The target is 3-hydroxylacyl-ACP dehydratase from Gammaproteobacteria: MLKHNEICNLIPHTGDMCLLDTVESWDAKKIVCLSNTHKKKNHPLRNSKGLPMLSLMEYGAQAMAVHGCLLADKEGLIMKEGYLAALRDIQITKGWLSDIESELKISAERIYAEKGNMIYTINVYARGKKLISGRATVISRFINRETIS

The starting antibody Fv has heavy (HC) and light (LC) chains, each numbered sequentially: VH: EVQLQESGPSLVKPSQTLSLTCSVTGDSATKYKVSWIRKFPGNKLEYMGYIMRKGIVFYHPSLKSRISITRDTSKNQHYLQLSSVTTEDTATYYCANPSLAYWGEGTLVTVSA VL: DIVLTQSPATLSVTPGDSVSLSCRASQSISNELHWYQQKSHESPRLLIKYANKLISGIPSRFSGSGSGTDFTLSINSVETEDFGMYFCQQGMSISPTFGGGTKLEIK

Folding the sequences together gives this model.
């Protein structure tokens, strides 16, 4: 189980933009993270009306980034950078994320990977209720390519 | 060319701490990141743990209370310590790169009174 | 832990025979299955990654197949240098696990 400071050390997001609190579990295809950062009044994605529910895709994107870093490290690679290239098939619960009192559970499952191009299915829950789902495409670049060839 | 070489005592007494060194050459990834694996008599392989570039260490749950994996990147060396050993820890110990493609030669450690 | 069961434990063959070695996982591991050869007094040698991707420098008589829980390593026309131990290894979990091995020996 990775803790907040370890997560923030793996991804480029720092300070208040590092949105995940813990990695609950992960394997080669999936990562599950937990967070309570949506409750913070100084949340960087907050606007004058509150914290939009769509902000959960950034939680998903960070879960994907952590997962990519963990997998790359096991392959002897370093993730230099990653870009969220597309969001598709987003289904979102009405309301504001700032009104959710319970802990968030963020699930990202990789369904495609080819040369740093990855597609994940993202689901975010609170108290077992799905708040958002969607697919995300990430394009990543790596250095120190110590792979079997 | 990646090269890894294990070294340390070949005989350790029960209840003592087993200490091994993995010396690496040939690339920058193994300077920071290695896995440790052991092979028991009878050909059973057990993954022991892995140190990430950022220093986070993953241990096999069965070993977590007794194992320490550390490194000195200035010397290109990684270290394995296994405390409170028993005869059941007798094995050939290997270090390997993170993807387990390149393995050291292995070193046999016998735990015997 | 994900358990990998290899069969048979020992396979006795004559050079020139073709053989298949089995590895069965206790749960689905997708294509995260890798094959190693280990001869006496040598380190494991990676043969195949991701079930069916032959490593550069490994003879083409080696091939792998399977997905999910059932995997096969095939050696087409065994040569004398092929005798030794063969292990499968799953890369799905944080702590990879290995099968118990198949010994390929001369008949």
């Amino acid at each position: 189980m990775l803790k907040h400071n370890e997560i923030c050390n793996l991804i480029p997001h720092t300070g208040d933009m590092c949105l995940l609190d813990t990695v609950e579990s992960w394997d080669a295809k999936k990562i599950v993270c937990l967070s309570n950062t949506h409750k913070k009044k100084n949340h960087p994605l907050r606007n004058s009306k509150g914290l939009p529910m769509l902000s959960l895709m950034e939680y998903g994107a960070q879960a994907m980034a952590v997962h990519g870093c963990l997998l790359a490290d096991k392959e002897g690679l370093i993730m230099k950078e990653g870009y969220l290239a597309a969001l598709r098939d987003i289904q979102i619960t009405k309301g504001w994320l700032s009104d959710i009192e319970s802990e968030l559970k963020i699930s990202a499952e990789r369904i495609y990977a080819e040369k740093g191009n990855m597609i994940y299915t993202i689901n975010v829950y609170a108290r077992g209720k799905k708040l958002i789902s969607g697919r995300a495409t990430v394009i990543s670049r790596f250095i120190n390519r110590e792979t079997i060839s | 060319e990646v090269q890894l070489q294990e070294s340390g005592p070949s005989l350790v007494k029960p209840s003592q701490t087993l200490s091994l060194t993995c010396s690496v050459t040939g690339d920058s990834a193994t300077k920071y990141k290695v896995s440790w694996i052991r092979k028991f008599p009878g050909n059973k392989l057990e993954y022991m743990g892995y140190i990430m570039r950022k220093g986070i260490v993953f241990y096999h749950p069965s070993l977590k209370s007794r194992i320490s994996i550390t490194r000195d990147t200035s010397k290109n060396q990684h270290y394995l310590q296994l405390s409170s050993v028993t005869t059941e820890d007798t094995a050939t110990y290997y270090c390997a790169n993170p993807s387990l493609a390149y393995w050291g030669e292995g070193t046999l450690v016998t735990v015997s009174a | 832990d994900i358990v990998l069961t290899q069969s048979p434990a020992t396979l006795s063959v004559t050079p020139g025979d073709s053989v298949s070695l089995s590895c069965r996982a206790s749960q689905s591991i997708s294509n995260e299955l890798h094959w190693y050869q280990q001869k006496s007094h040598e380190s494991p040698r990676l043969l195949i990654k991701y079930a069916n991707k032959l490593i550069s420098g490994i003879p083409s008589r080696f091939s792998g197949s399977g997905s999910g829980t059932d995997f096969t390593l095939s050696i087409n026309s065994v040569e004398t240098e092929d005798f030794g131990m063969y292990f499968c290894q799953q890369g799905m979990s944080i702590s990879p696990t290995f099968g118990g091995g198949t010994k390929l020996e001369i008949k």

All structures are computed, and each change in binding reflects how a prediction model rates that variant's interface, not a measurement.

What do HC A29->V and HC T30->S do in CDR-H1? Computed binding holds steady, so the starting design remains the parent sequence. Valine rests against target E146 just as alanine does, and neither side chain at HC 30 keeps hold of the target.

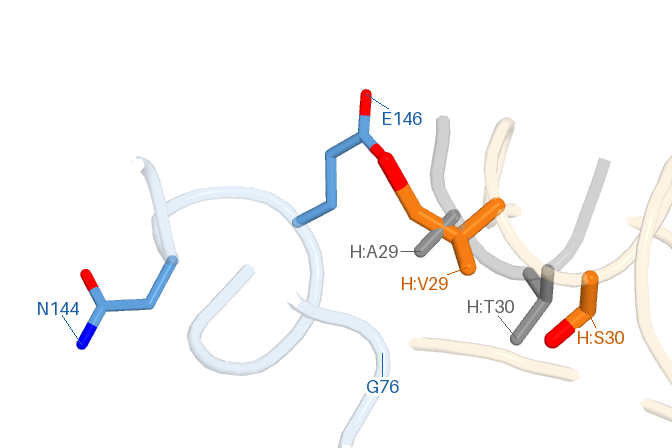
HC A29->V and HC T30->S, with old side chains in gray, new ones in orange, and target G76, N144 and E146 in blue. Dashes in these pictures mark polar contacts in a single prediction; the description keeps to bonds found in a majority of the models.

How about LC I55->L in CDR-L2 with LC S93->A in CDR-L3? The pair is predicted to be tolerated, without gain, and is not kept. Leucine gives up isoleucine's contact with target I148, which therefore seems dispensable. LC 93 hydrogen bonds to target K74 through its backbone, something alanine can also do.

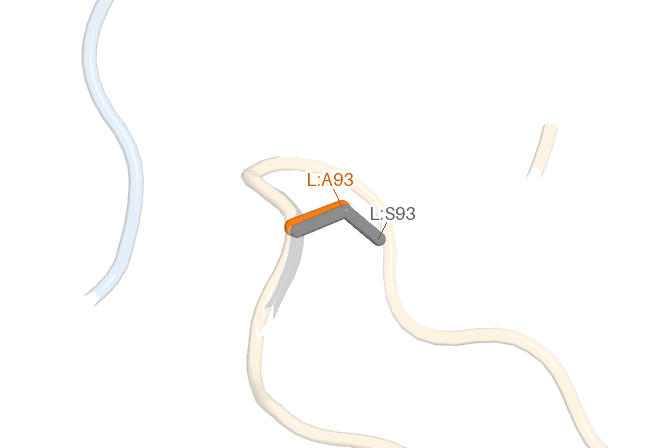
A close view of LC S93->A.

What follows from HC S28->T and LC G91->F? Predicted binding is weaker, and both are dropped. Threonine adds a hydrogen bond to the target E146 backbone, and phenylalanine lies against target K74, which glycine only grazes. However, HC S99 loses its backbone bond to target K74, and LC K49 its salt bridge to target E75. Those polar losses may outweigh the gains.

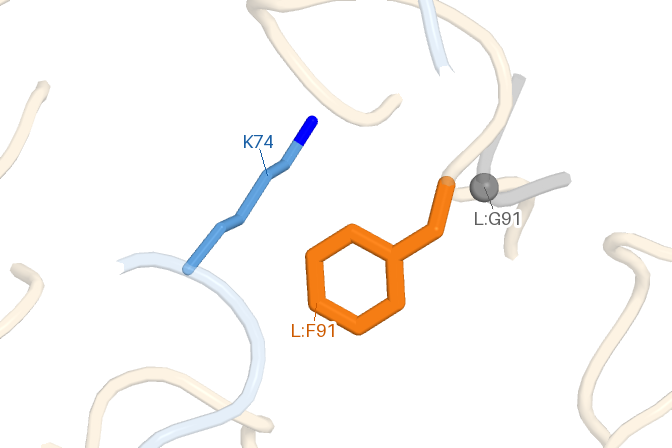
LC G91->F beside target K74.

Does pairing LC I55->M with LC I94->E change anything? Computed binding goes up, and both edits enter the parent sequence. Methionine lets go of target I148, while glutamate sits against target W26 as isoleucine does. Elsewhere, HC M52 and HC K54 reach target L10 and the LC G91 backbone bonds to target K74, though HC Y50 loses its hydrogen bonds to target D73. The interface seems to resettle, and neither edit can be credited alone.

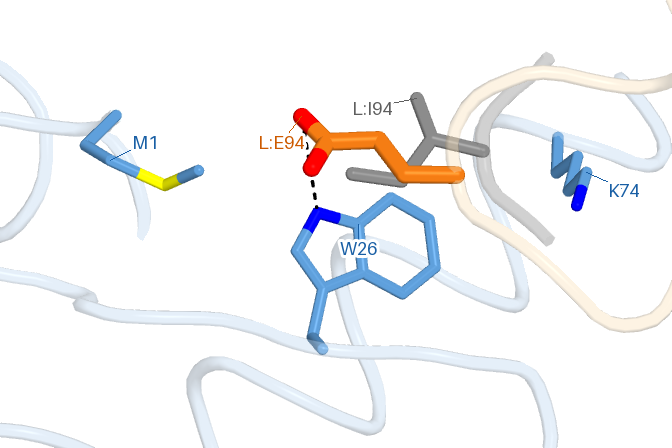
LC I94->E with target M1, W26 and K74.

What happens when CDR-H1 takes HC K31->R and HC Y32->G? The modelled interaction gets weaker, so the parent sequence stands. Lysine only brushes target I148, and the tyrosine and both replacements make no lasting contact. The cost may be indirect: glycine could loosen the loop, and both HC K33 and HC R53 lose some of their hold on target D73.

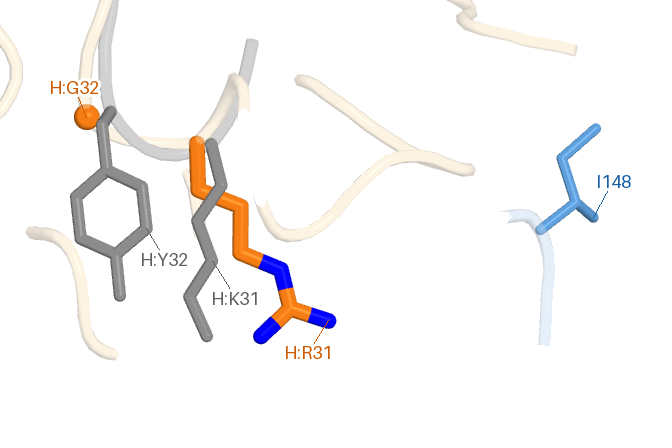
HC K31->R and HC Y32->G near target I148.

And if HC K31->R comes with HC S99->G in CDR-H3? Predicted binding is about the same, and neither is retained. Arginine again finds no steady partner, while glycine skims target K74 and E75 much as serine does. This makes HC Y32->G the likelier culprit in the previous round.

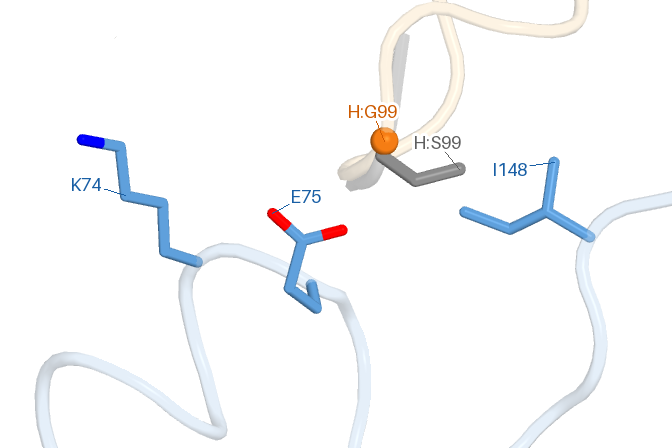
HC S99->G with target K74, E75 and I148.

How does HC S99->G fare alongside LC G91->S? This combination is predicted to impair binding and is discarded. LC 91 keeps its backbone bond to target K74, and HC 99 loses only a faint touch on target E75, so the contacts offer little explanation. Since the HC edit is tolerated in the previous round, suspicion falls on the new serine or the pairing.

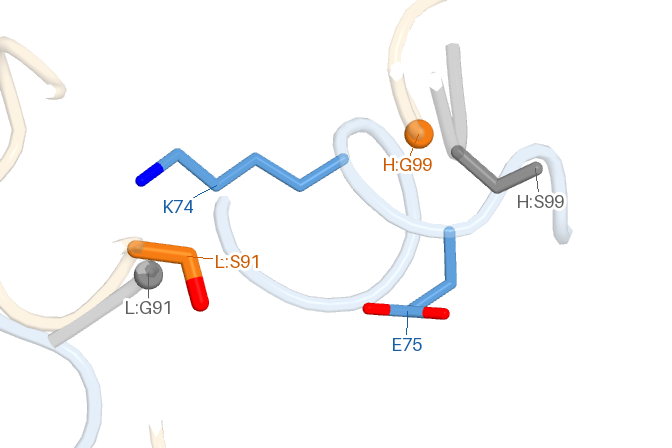
LC G91->S and HC S99->G near target K74 and E75.

What comes of LC M92->H and LC E94->G, both in CDR-L3? Computed binding goes down sharply, and the edits are rejected. In the parent sequence, methionine lies against target K29 and pairs its backbone with that of target A28, while glutamate leans on target W26. The variant cannot be placed reliably on the target, so its contacts are unknown; altering both supports may unseat the loop.

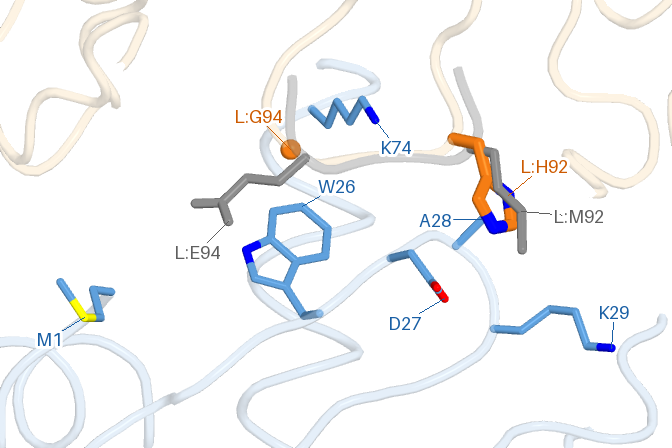
LC M92->H and LC E94->G with target W26, D27, A28 and K29.

Where do HC K54->S in CDR-H2 and LC G91->R lead? The modelled interaction is essentially unchanged, and the parent sequence stays. Arginine keeps the backbone bond to target K74, bonds to that residue's backbone as well, and forms a salt bridge with target E75. Serine gives up most of lysine's hold on target N9 and L10. Gain and loss may cancel, and LC 91 evidently has room for a long side chain.

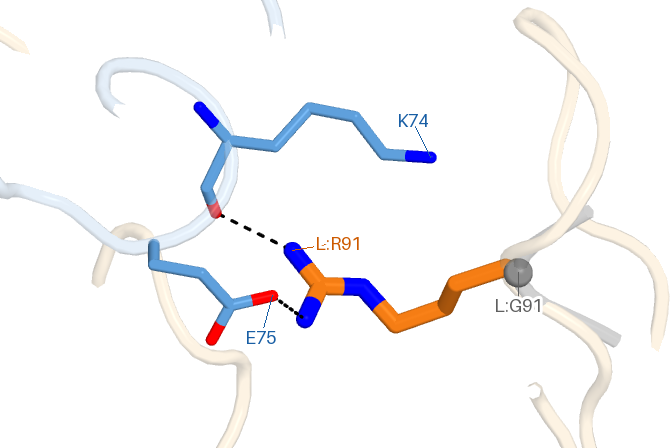
LC G91->R beside target K74 and E75.

What is the effect of HC D27->K with HC P98->V? The pair is predicted to be damaging and is left behind. In CDR-H1, lysine loses aspartate's contact with target T147; in CDR-H3, valine meets target K74 where proline meets target G76. The grip on target D73 also loosens, and HC K33 ends up near target R145, where like charges may repel.

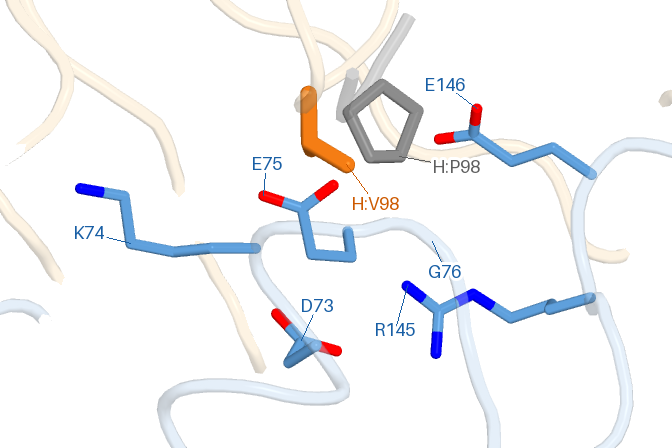
HC P98->V among target D73, K74, G76 and R145.

What if HC K31->R is paired with HC K33->Q? Predicted binding is stronger, and both join the parent sequence. Arginine makes no steady contact, but glutamine trades lysine's salt bridge with target D73 for hydrogen bonds to its side chain and backbone. HC Y50 regains its own bonds to that aspartate, although LC G91 and LC S93 lose theirs to target K74. The network around target D73 is a plausible source of the gain, though glutamine is not tested alone.

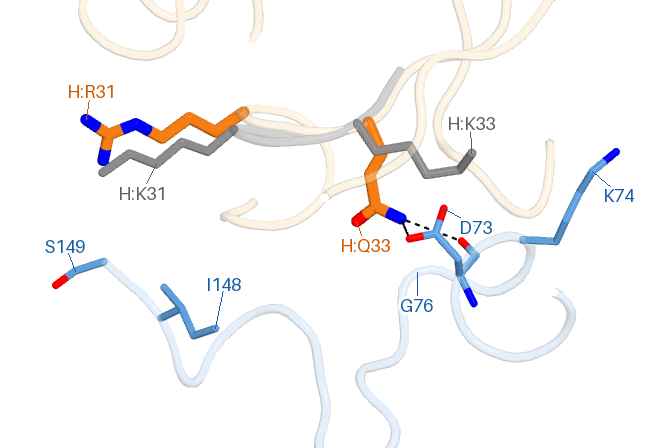
HC K33->Q and HC K31->R with target D73, K74, G76 and I148.

How does this parent sequence respond to HC Y32->D and LC M92->V? Computed binding goes down, so neither stays. Aspartate forms a salt bridge with target R145, which tyrosine does not engage. Valine keeps the backbone bond to target A28 but rests on target D27 and A28 instead of K29. HC S99 also loses its backbone bond to target K74, and the new charge pair apparently fails to compensate.

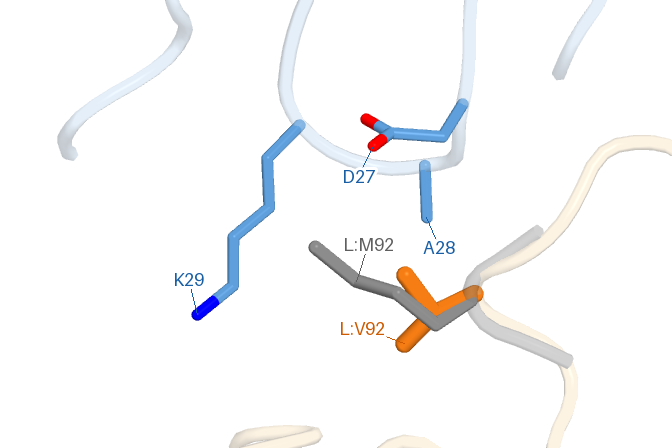
LC M92->V beside target D27, A28 and K29.

What about HC K54->F together with LC G91->A? The modelled interaction gets much weaker, and the pair is dropped. Phenylalanine settles on target L10, which lysine only grazes, while HC M52 loses that contact. Alanine, like glycine, hardly reaches target A28. The ring may displace the methionine, but these modest shifts do not explain so large a fall.

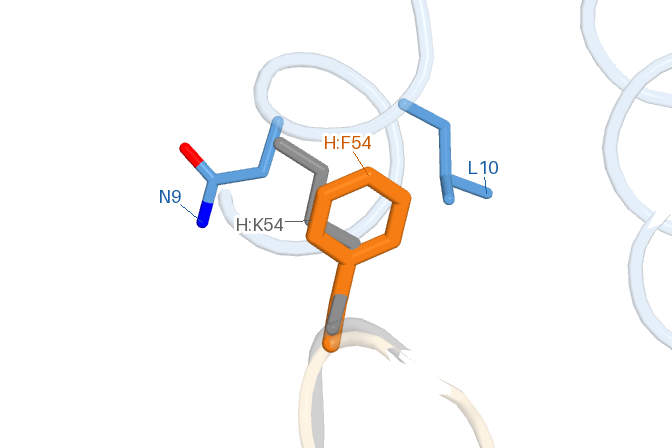
HC K54->F near target N9 and L10.

What results from HC D27->F and HC S99->D? They are predicted to impair binding and are not adopted. Phenylalanine exchanges a glancing contact with target R145 for packing against target T147, and HC S28 loses its bond to the target R145 backbone. The new aspartate preserves serine's backbone bond to target K74 but puts a negative charge beside target E75, a likely source of repulsion.

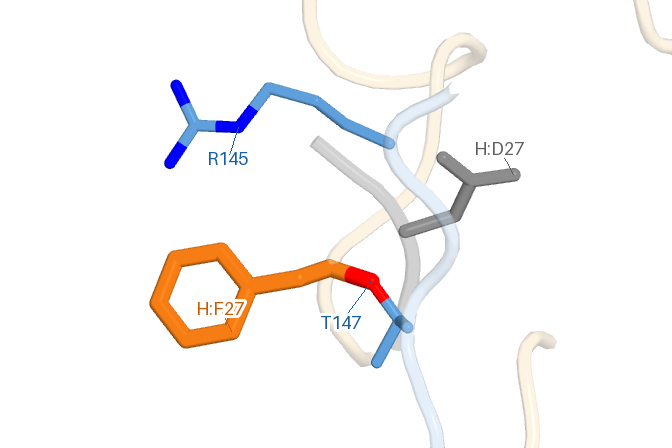
HC D27->F with target R145 and T147.

How do HC Y32->R and HC Y50->Q play out? Predicted binding is far weaker, leaving the parent sequence in place. Arginine gives HC 32 a new salt bridge to target E146. In CDR-H2, however, glutamine replaces neither tyrosine's hydrogen bonds to target D73 nor its packing against target D73 and K74, and HC Q33 loses a bond to target D73 too. Glutamine probably lacks the ring's reach and flat surface.

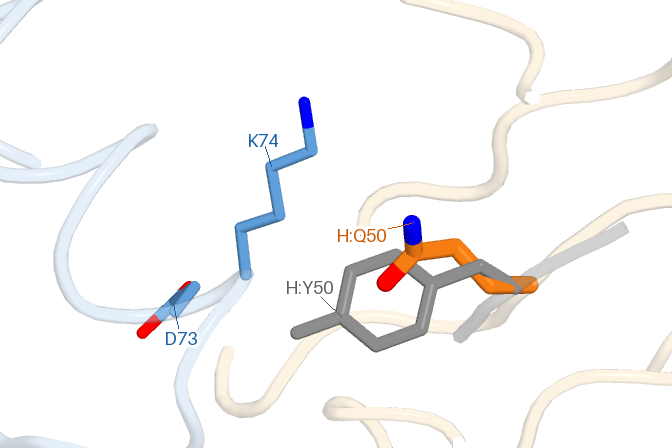
HC Y50->Q beside target D73 and K74.

What do HC Y50->L and HC I56->P do within CDR-H2? They are predicted to be severely damaging and are set aside. Leucine still touches target K74 but has no hydroxyl for target D73, which also loses bonds from HC Q33 and HC R53. Proline contacts target L2 and E6, where isoleucine covers target E6 and L10. Both rounds that remove this tyrosine suggest it matters, although neither isolates it.

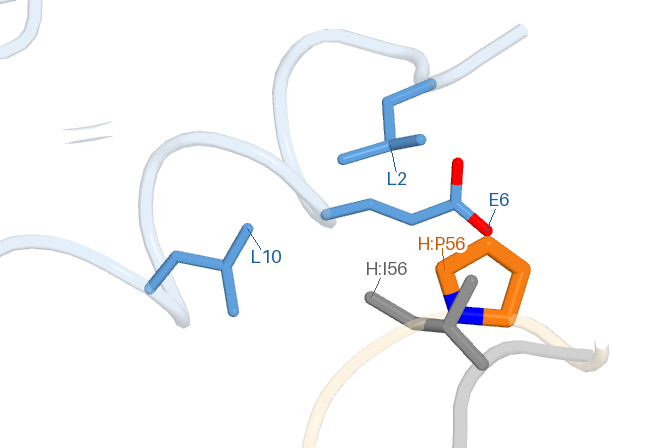
HC I56->P with target L2, E6 and L10.

What changes with HC R53->N and HC P98->H? Computed binding goes down, and the parent sequence is retained. Asparagine keeps the backbone bond to target D73 but leaves target I78 for target R145. Histidine hydrogen bonds to the backbones of target K74 and G76, residues that proline simply rests against. Meanwhile, HC Y50 and HC S99 lose contacts with target K74, so the new bonds may come at the expense of the surrounding fit.

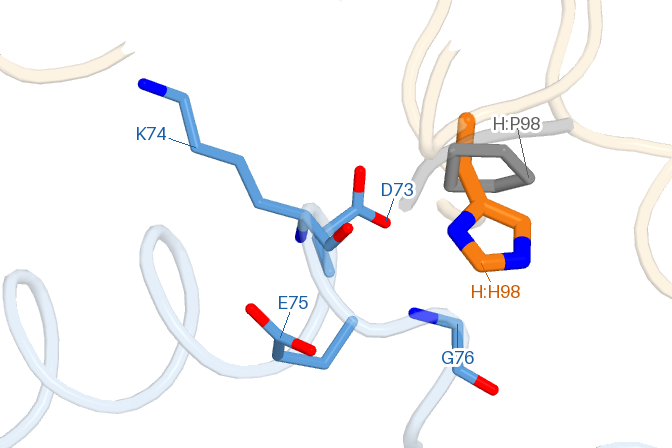
HC P98->H among target D73, K74, E75 and G76.

The best design overall, with far stronger predicted binding than the start, carries HC K31->R, HC K33->Q, LC I55->M and LC I94->E: VH: EVQLQESGPSLVKPSQTLSLTCSVTGDSATRYQVSWIRKFPGNKLEYMGYIMRKGIVFYHPSLKSRISITRDTSKNQHYLQLSSVTTEDTATYYCANPSLAYWGEGTLVTVSA VL: DIVLTQSPATLSVTPGDSVSLSCRASQSISNELHWYQQKSHESPRLLIKYANKLMSGIPSRFSGSGSGTDFTLSINSVETEDFGMYFCQQGMSESPTFGGGTKLEIK

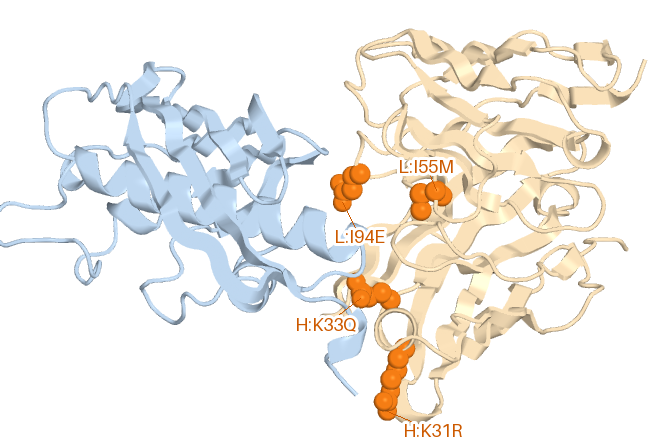
The final complex, with the target in pale blue, the binder in pale orange and the changed side chains as orange spheres.

The predictions favor a binder that surrounds target D73 through G76 with well-placed polar groups. Target D73 appears best served by a neutral amide at HC 33, a tyrosine at HC 50 and the backbone of HC R53. Next to these, proline at HC 98 covers target K74 and G76, and a small, uncharged residue at HC 99 offers its backbone to target K74. Target E75 takes a positive charge from LC K49 and a hydrogen bond from LC Y50.

On the flanks, the models favor hydrophobic side chains at HC 52 and HC 56 against target L10, methionine at LC 92 along target A28 and K29, and glutamate at LC 94, which hydrogen bonds to target W26 in the final design.

Because the edits come in pairs, the warnings are inferences. The predictions argue against removing HC Y50, placing an acid beside target E75, putting phenylalanine at HC 54, or replacing LC M92 and LC E94 together. They also favor keeping HC Y32 despite its lack of direct contact, and they do not reward new salt bridges to target R145 or E146 when bonds to target D73 or K74 are lost in exchange.